# A helical minibinder against a mycobacterial DUF6294 protein

An arginine stands out on the strands of this target, a DUF6294 domain-containing protein from Mycobacterium: the starting binder meets it with a salt bridge, hydrogen bonds and hydrophobic packing all at once. The binder has 69 residues and presents two helices joined by a loop. Every structure and every effect on binding described here is computed rather than measured.

Target sequence: MTPETTFDGDAPYAEPTLDKKQPACKSAPPVDLLSDVRERPVPSPYDVARKWWVWSGVTRVGDCALRDEMLTIRADGTANFFAHVKSSDDADRWVFHGGISLLDVHGVVLWTGPKLVGPPMTWQDEWTTWDEDFTFPTVWFESAAGARINQAHC

Starting binder: QKKKKKKKMKKKKSKAIDYSERATFLLFLIINNPDSDPKTKEFRFKQALKDLDKIIELIEEIEEIEKEQ

Predicted starting complex, target first:
Amino acid sequence: MTPETTFDGDAPYAEPTLDKKQPACKSAPPVDLLSDVRERPVPSPYDVARKWWVWSGVTRVGDCALRDEMLTIRADGTANFFAHVKSSDDADRWVFHGGISLLDVHGVVLWTGPKLVGPPMTWQDEWTTWDEDFTFPTVWFESAAGARINQAHC
Amino acid sequence: QKKKKKKKMKKKKSKAIDYSERATFLLFLIINNPDSDPKTKEFRFKQALKDLDKIIELIEEIEEIEKEQ
């Protein structure tokens, strides 16, 4: 009846569909959003190669929400995770207990980063920005074709 | 000297592109989710504006480095 246009992490990434309601995600398996590589077509002489992936929809665990995730990696081994996070009841933090994995085209884990702990969220049910730089071994840049957030919990 | 300046400029340009892509993503979210509540639209928009301010800062830093030649 109503097609799900945004929940398949393996589909080509034409556009994020980002404010659809999603089921609550408790201490379940990580949200796995395998986006197409959205590299800039050809880097200018002023830029390193880059790849990025986004996650669609809203992930909910208890009173916490996570959305608007964007992971960017660069050929020089730098990376940035960006997201919006919120708690409706208590100040708490999102935790990616299993970090973020880079995956190859077959979905095989190339590298897994460390546990990530998000910013404190306010009790006022207001979105807070999570903006975190980290690094990864440059050897994995060429093979990276997707990413997976592991064991996200709040 | 010259190679350090070129590498420093390249890093700043690369970061500016990151902010540009993030701001575009946030604006895309606003445009393609017209039914979002006003607070969500405003929050995404304010973050996009912060990203644009960062781009301006980086451009000014690049211009300062170019003047050192």
């Amino acid at each position: 009846m109503t097609p799900e246009t945004t929940f398949d992490g393996d589909a080509p990434y034409a556009e994020p569909t980002l404010d659809k309601k999603q089921p609550a995600c408790k201490s379940a398996p990580p949200v796995d959003l395998l986006s197409d590589v959205r590299e800039r077509p050809v880097p200018s002489p002023y830029d390193v190669a880059r790849k990025w992936w986004v996650w669609s929809g809203v992930t909910r665990v208890g009173d916490c929400a996570l959305r608007d995730e964007m992971l960017t990696i660069r050929a020089d081994g730098t990376a940035n995770f960006f997201a919006h996070v919120k708690s409706s009841d208590d100040a708490d933090r999102w935790v990616f207990h299993g970090g973020i994995s880079l995956l190859d085209v077959h979905g095989v884990v190339l590298w897994t980063g460390p546990k990530l702990v998000g910013p404190p969220m306010t009790w006022q049910d207001e979105w807070t920005t999570w903006d975190e730089d980290f690094t990864f071994p440059t050897v994995w840049f060429e093979s990276a074709a997707g990413a997976r957030i592991n064991q996200a919990h709040c | 000297q010259k190679k350090k300046k070129k590498k420093k400029m390249k890093k700043k340009k690369s970061k500016a592109i990151d902010y540009s892509e993030r701001a575009t993503f946030l604006l895309f979210l606003i445009i393609n989710n017209p039914d979002s509540d006003p607070k969500t639209k405003e929050f995404r928009f304010k973050q996009a504006l912060k990203d644009l301010d960062k781009i301006i800062e980086l451009i000014e830093e690049i211009e300062e480095i170019e003047k050192e030649q």

That arginine is target R50, engaged by binder S14, I17 and D18. The first helix continues across target M70 and F82, while the second lies against target R67, H84 and W127.

## The first helix across the strands

Predicted affinity following K13Y, E21L and F28G turns out higher. Binder E21 only grazes target R50, W52 and M70, whereas L21 packs against W52, suggesting that this patch suits a nonpolar side chain. Position 13 still just brushes target Y46, and G28 gives up target P16. No mutation is tested alone, and all three are carried forward.

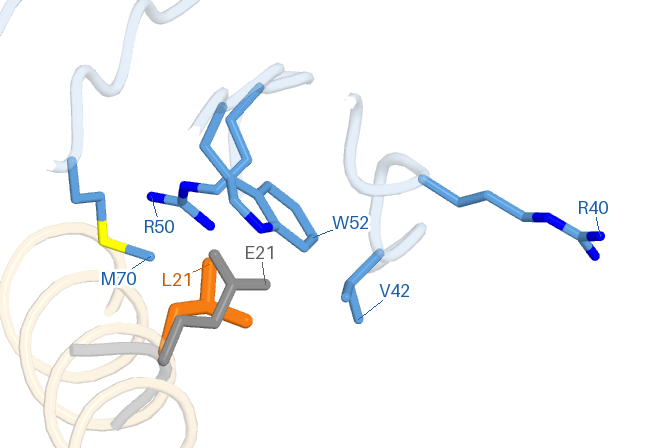
E21L beside target R50, W52 and M70, with the old side chain gray, the new one orange and target residues blue. Only one of the repeated predictions is pictured each time, with dashes for its possible hydrogen bonds; a bond that most other predictions lack is treated as absent in the text.

The K10I, S14N, R22M and S36I mutant is expected to bind less avidly than the best design so far. M22 keeps target F82 but loses M70 and the salt bridge to D131, and I10 withdraws from target Y46 and D47. N14 still hydrogen-bonds to target R50, and position 36 has no lasting contact. The lost charge pair is one plausible cost.

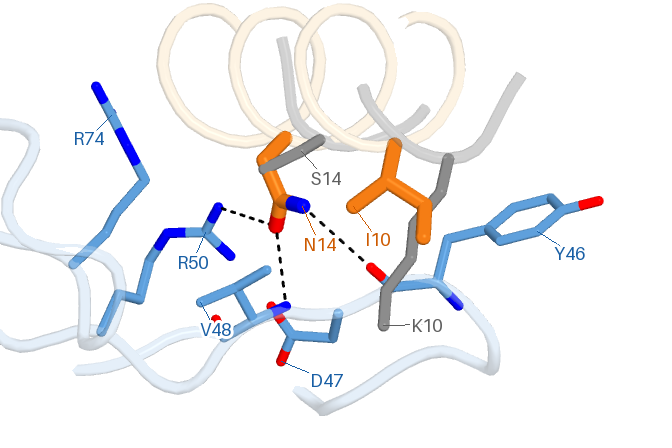
S14N and K10I near target Y46, D47, R50 and R74.

Should the binder carry D18W, D35Y, S36Q and D37M, its predicted affinity falls sharply. The complex cannot be modelled reliably. Of the replaced residues, only D18 has steady contacts, salt bridges to target R50 and R74 that tryptophan cannot make.

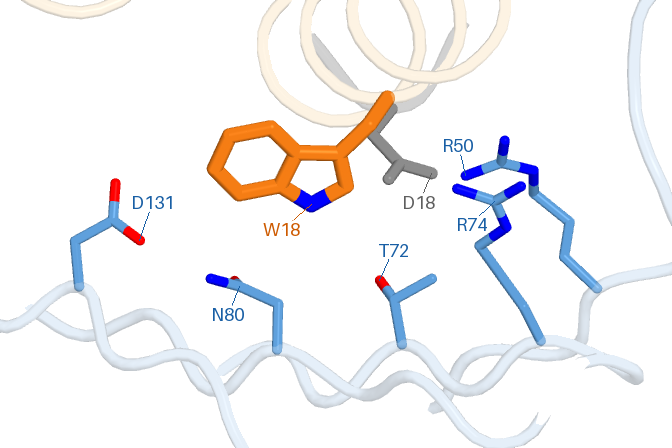
D18W near target R50, T72 and R74.

Computed affinity following K10Y, F25R and N33K turns out much lower. Y10 adds target V48, and position 33 stays out of contact. R25 trades packing on target M70 for hydrogen bonds to the backbone of W55, D68 and E69, while binder L26 loses target F82. These mixed changes do not explain so large a drop.

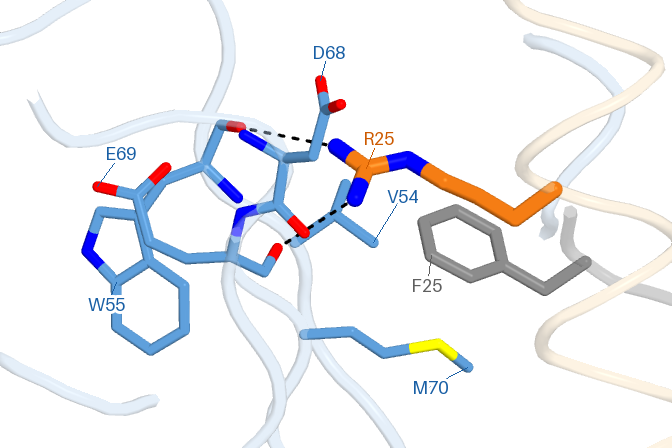
F25R among target V54, W55, D68, E69 and M70.

The F25Y, L26P and L29H mutant is predicted to bind far less avidly, and no dependable pose emerges. The original residues cover target V54, D68, E69, M70 and F82. Proline lacks the amide hydrogen a helix needs, so P26 may distort this whole stretch.

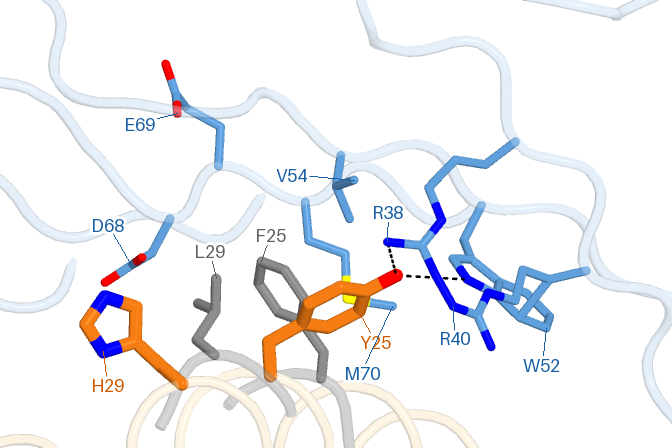
F25Y and L29H near target V54, D68 and M70.

## The loop, the second helix and the arginine pair

With N33D, D37S and Q47V, modelled affinity holds about steady, and the mutations are not kept. V47 loses the hydrogen bond to target T129 but packs on H84 as well as F82, perhaps an even trade. In the loop, D33 makes no steady contact and S37 only skims target D8.

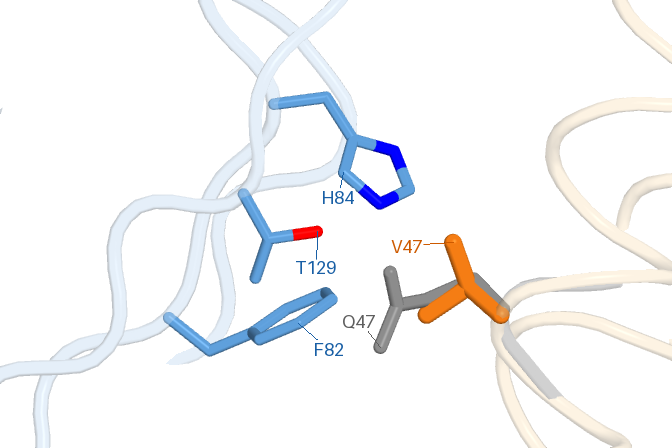
Q47V near target F82, H84 and T129, with the old binder laid onto the new pose.

Predicted affinity following S14D, D18Y and R44Y is far lower, with no trustworthy placement of the binder. S14 normally hydrogen-bonds to target D47, R50 and R74. The tyrosines remove the charges that pair binder D18 with target R50 and R74, and binder R44 with target D68, so both helices may lose anchors.

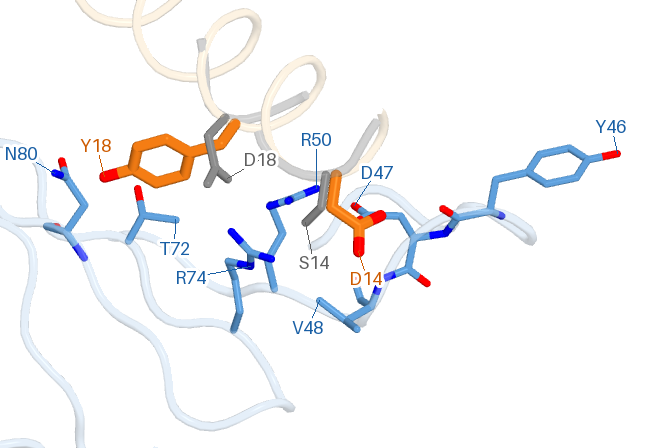
D18Y and S14D near target D47, R50 and R74, with the variant laid onto the earlier design's pose.

The M9I, S14N, T40I and I56K mutant is expected to bind more avidly than the best design so far. I9 gains packing on target Y46, and N14 reaches the backbone of target Y46 and V48 while holding R50. I40 exchanges a hydrogen bond to target R67 for packing across R67, H84 and W127, whose flat faces should suit a branched hydrocarbon. Position 56 stays off the interface. All four are kept, although the earlier loss by a design containing S14N cautions against crediting asparagine alone.

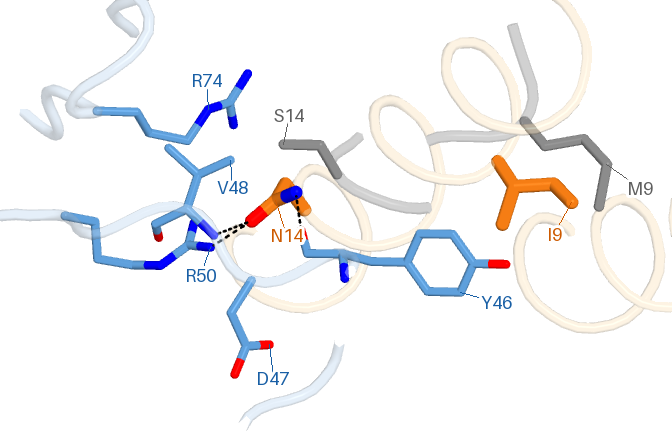
S14N and M9I near target Y46, V48, R50 and R74.

## The Y46 loop and the aromatic patches

Should the binder carry N14Y, L29K and I40M, its computed affinity drops steeply. Y14 packs on target D47 and V48 without any of the asparagine's hydrogen bonds, and binder I9, K10 and Y13 all lose target Y46, as though the ring wedges the helix away. M40 keeps the same partners, and a new salt bridge from K29 to target D68 does not rescue the design.

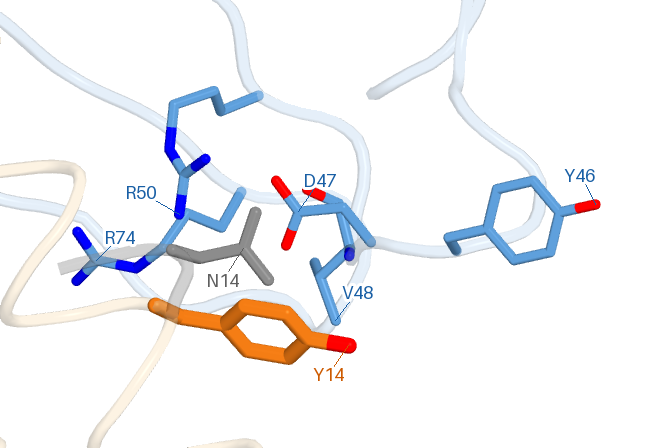
N14Y near target Y46, D47, V48 and R50.

Modelled affinity following D18K, L21F and F43K turns out essentially unchanged, so the design is set aside. In a shifted pose, K18 pairs with target D131 and D133 in place of the arginines, showing that either charge can find partners here. F21 packs on target R50, W52 and M70, and K43 retains the phenylalanine's contacts while hydrogen-bonding to the backbone of target W127. Reduced packing on target Y46 may offset these gains.

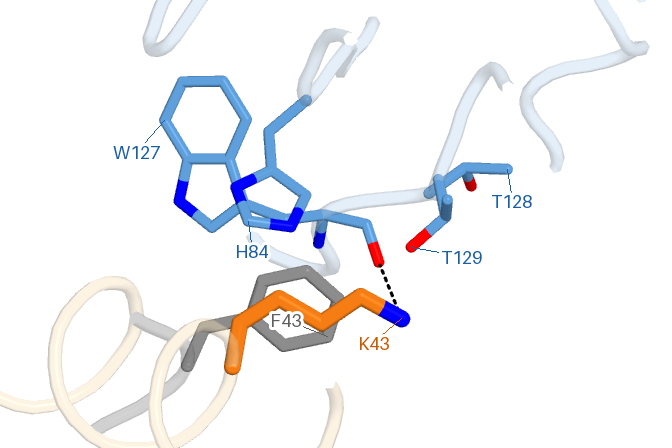
F43K against target H84, W127 and T128.

The I17V, L21P, L29N and F43Y mutant is predicted to bind much less avidly. V17 keeps target R50 and N29 hydrogen-bonds to target D68, but the pose moves and Y43 retains only target W127, losing H84 and T128. Although P21 touches target W52, a proline within the helix is again a likely liability.

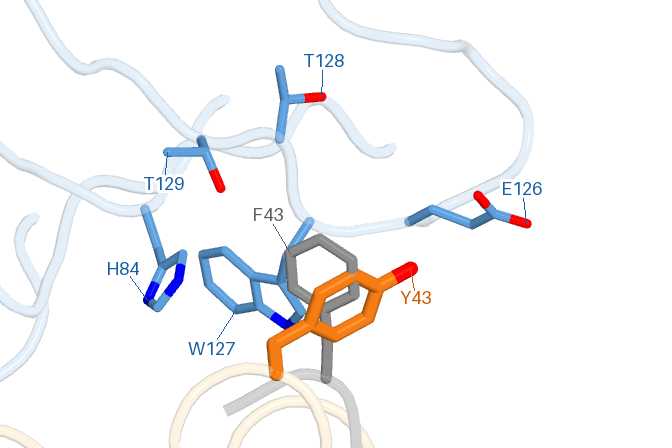
F43Y near target H84, W127 and T128.

With R22L, L26K, F43Y and R44M, expected affinity falls a long way, and the binder's position becomes uncertain. The mutations remove the arginines that pair with target D131 and D68, and put a charge where L26 packs on target F82. Any of these could contribute, as could the tyrosine.

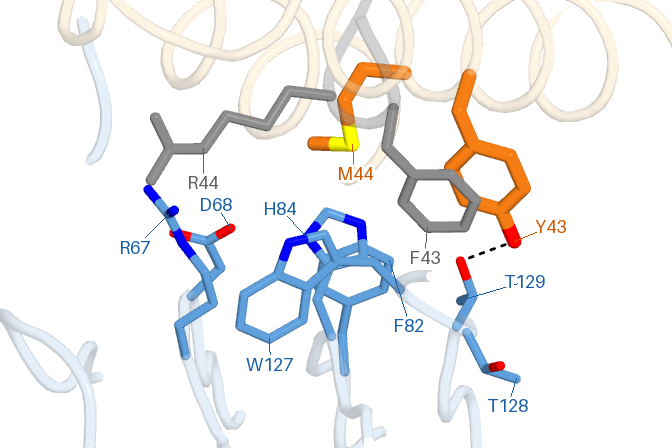
F43Y and R44M near target R67, D68, H84 and W127.

Predicted affinity following Y13F, L21F and R44L turns out far lower, again without a reliable pose. F13 lacks the hydroxyl of a tyrosine that hydrogen-bonds to target D47, and L44 cannot form the salt bridge to target D68. Since F21 is tolerated in an earlier combination, suspicion falls more on those two.

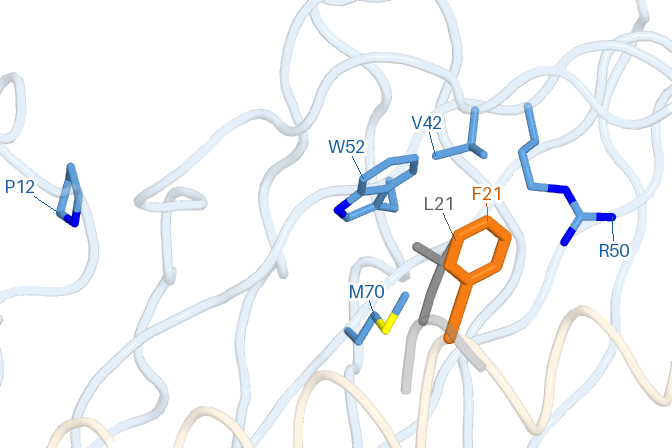
L21F near target R50, W52 and M70.

The K6M, I9F and K10Y mutant is expected to bind less avidly than the best design so far. M6 and Y10 pack on target Y46, but F9 and binder Y13 lose it, and position 10 loses target V48. Extra rings may simply fit less well around this loop.

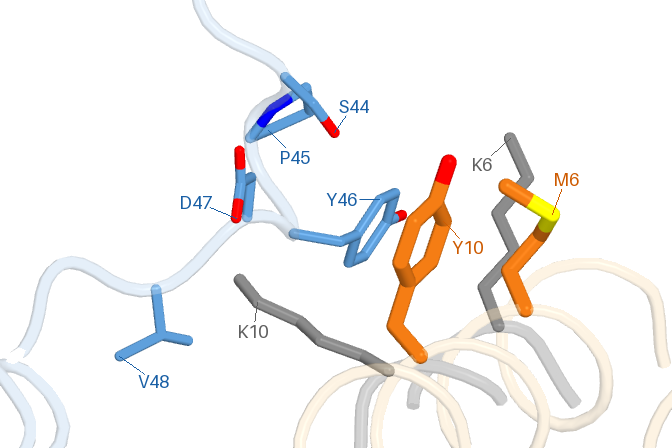
K10Y and K6M near target Y46, D47 and V48.

## The surface around W52 and M70

Should the binder carry L21Y, R22M and N33Q, its modelled affinity falls heavily. Y21 reaches target V42 and R50, M22 again forfeits target M70 and D131, and Q33 finds no steady partner. Binder I9, K10 and Y13 also come off target Y46, so the cost may be spread along the helix.

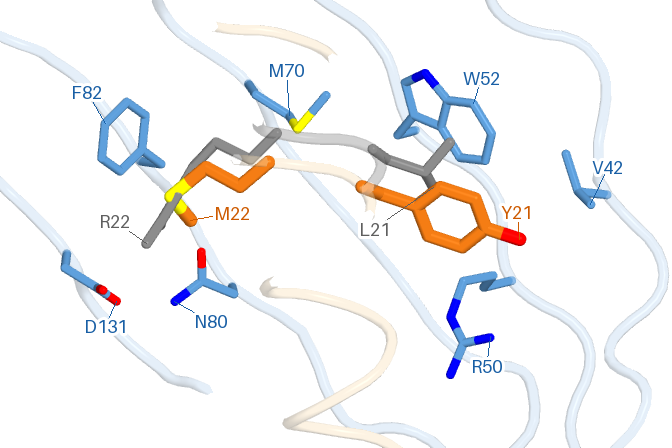
L21Y and R22M near target V42, R50, M70, F82 and D131.

Computed affinity following I17V, F25R and I59T turns out higher, and all three are kept. V17 preserves packing on target R50, and position 59 lies outside the interface. R25 gives up target M70 but still lies along V54 and D68, hydrogen-bonding to the backbone of W55, D68 and E69. Arginine suits exposed carbonyls, yet the same bonds accompany a large loss alongside K10Y and N33K, so any benefit seems to depend on context.

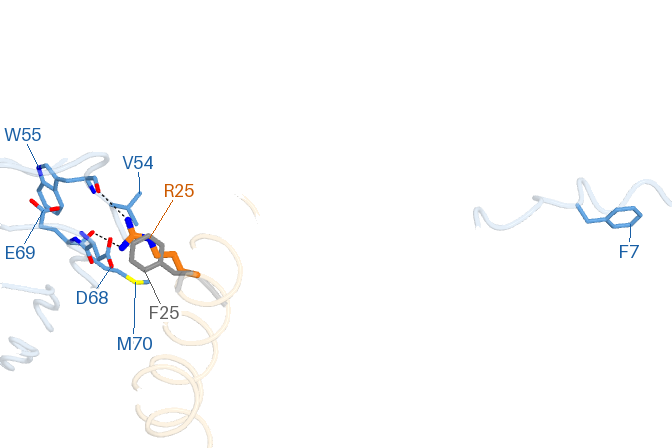
F25R beside target V54, W55, D68 and E69.

## What the target wants

This last design is the best overall, with predicted binding far stronger than at the start.

Final binder: QKKKKKKKIKKKYNKAVDYSLRATRLLGLIINNPDSDPKIKEFRFKQALKDLDKIKELTEEIEEIEKEQ

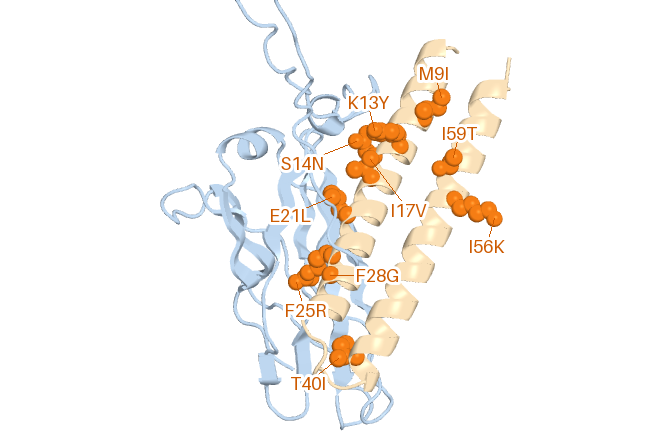
The final complex, with the target pale blue, the binder pale orange and side chains that differ from the start as orange spheres.

The predictions favor a first helix that surrounds target Y46 with K6, I9, K10 and Y13, followed by a compact hydrogen-bonding residue at 14 and a small aliphatic one at 17 against target R50. They favor a charge at binder 18, aspartate for target R50 and R74 or possibly lysine for the nearby aspartates. Leucines suit binder 21 and 26, against target W52 and F82, and arginine at 25 can engage the target backbone.

On the second helix, they favor isoleucine at 40 and a side chain at 43 that spans target H84, W127 and T128, while position 47 appears more forgiving. Binder R22 and R44 are worth preserving for target D131 and D68, since every design replacing either has lower predicted affinity. The predictions disfavor proline in the first helix, large aromatics at 14 or 18, and tyrosine at 43, though each of these lessons is inferred from mutations made in combination.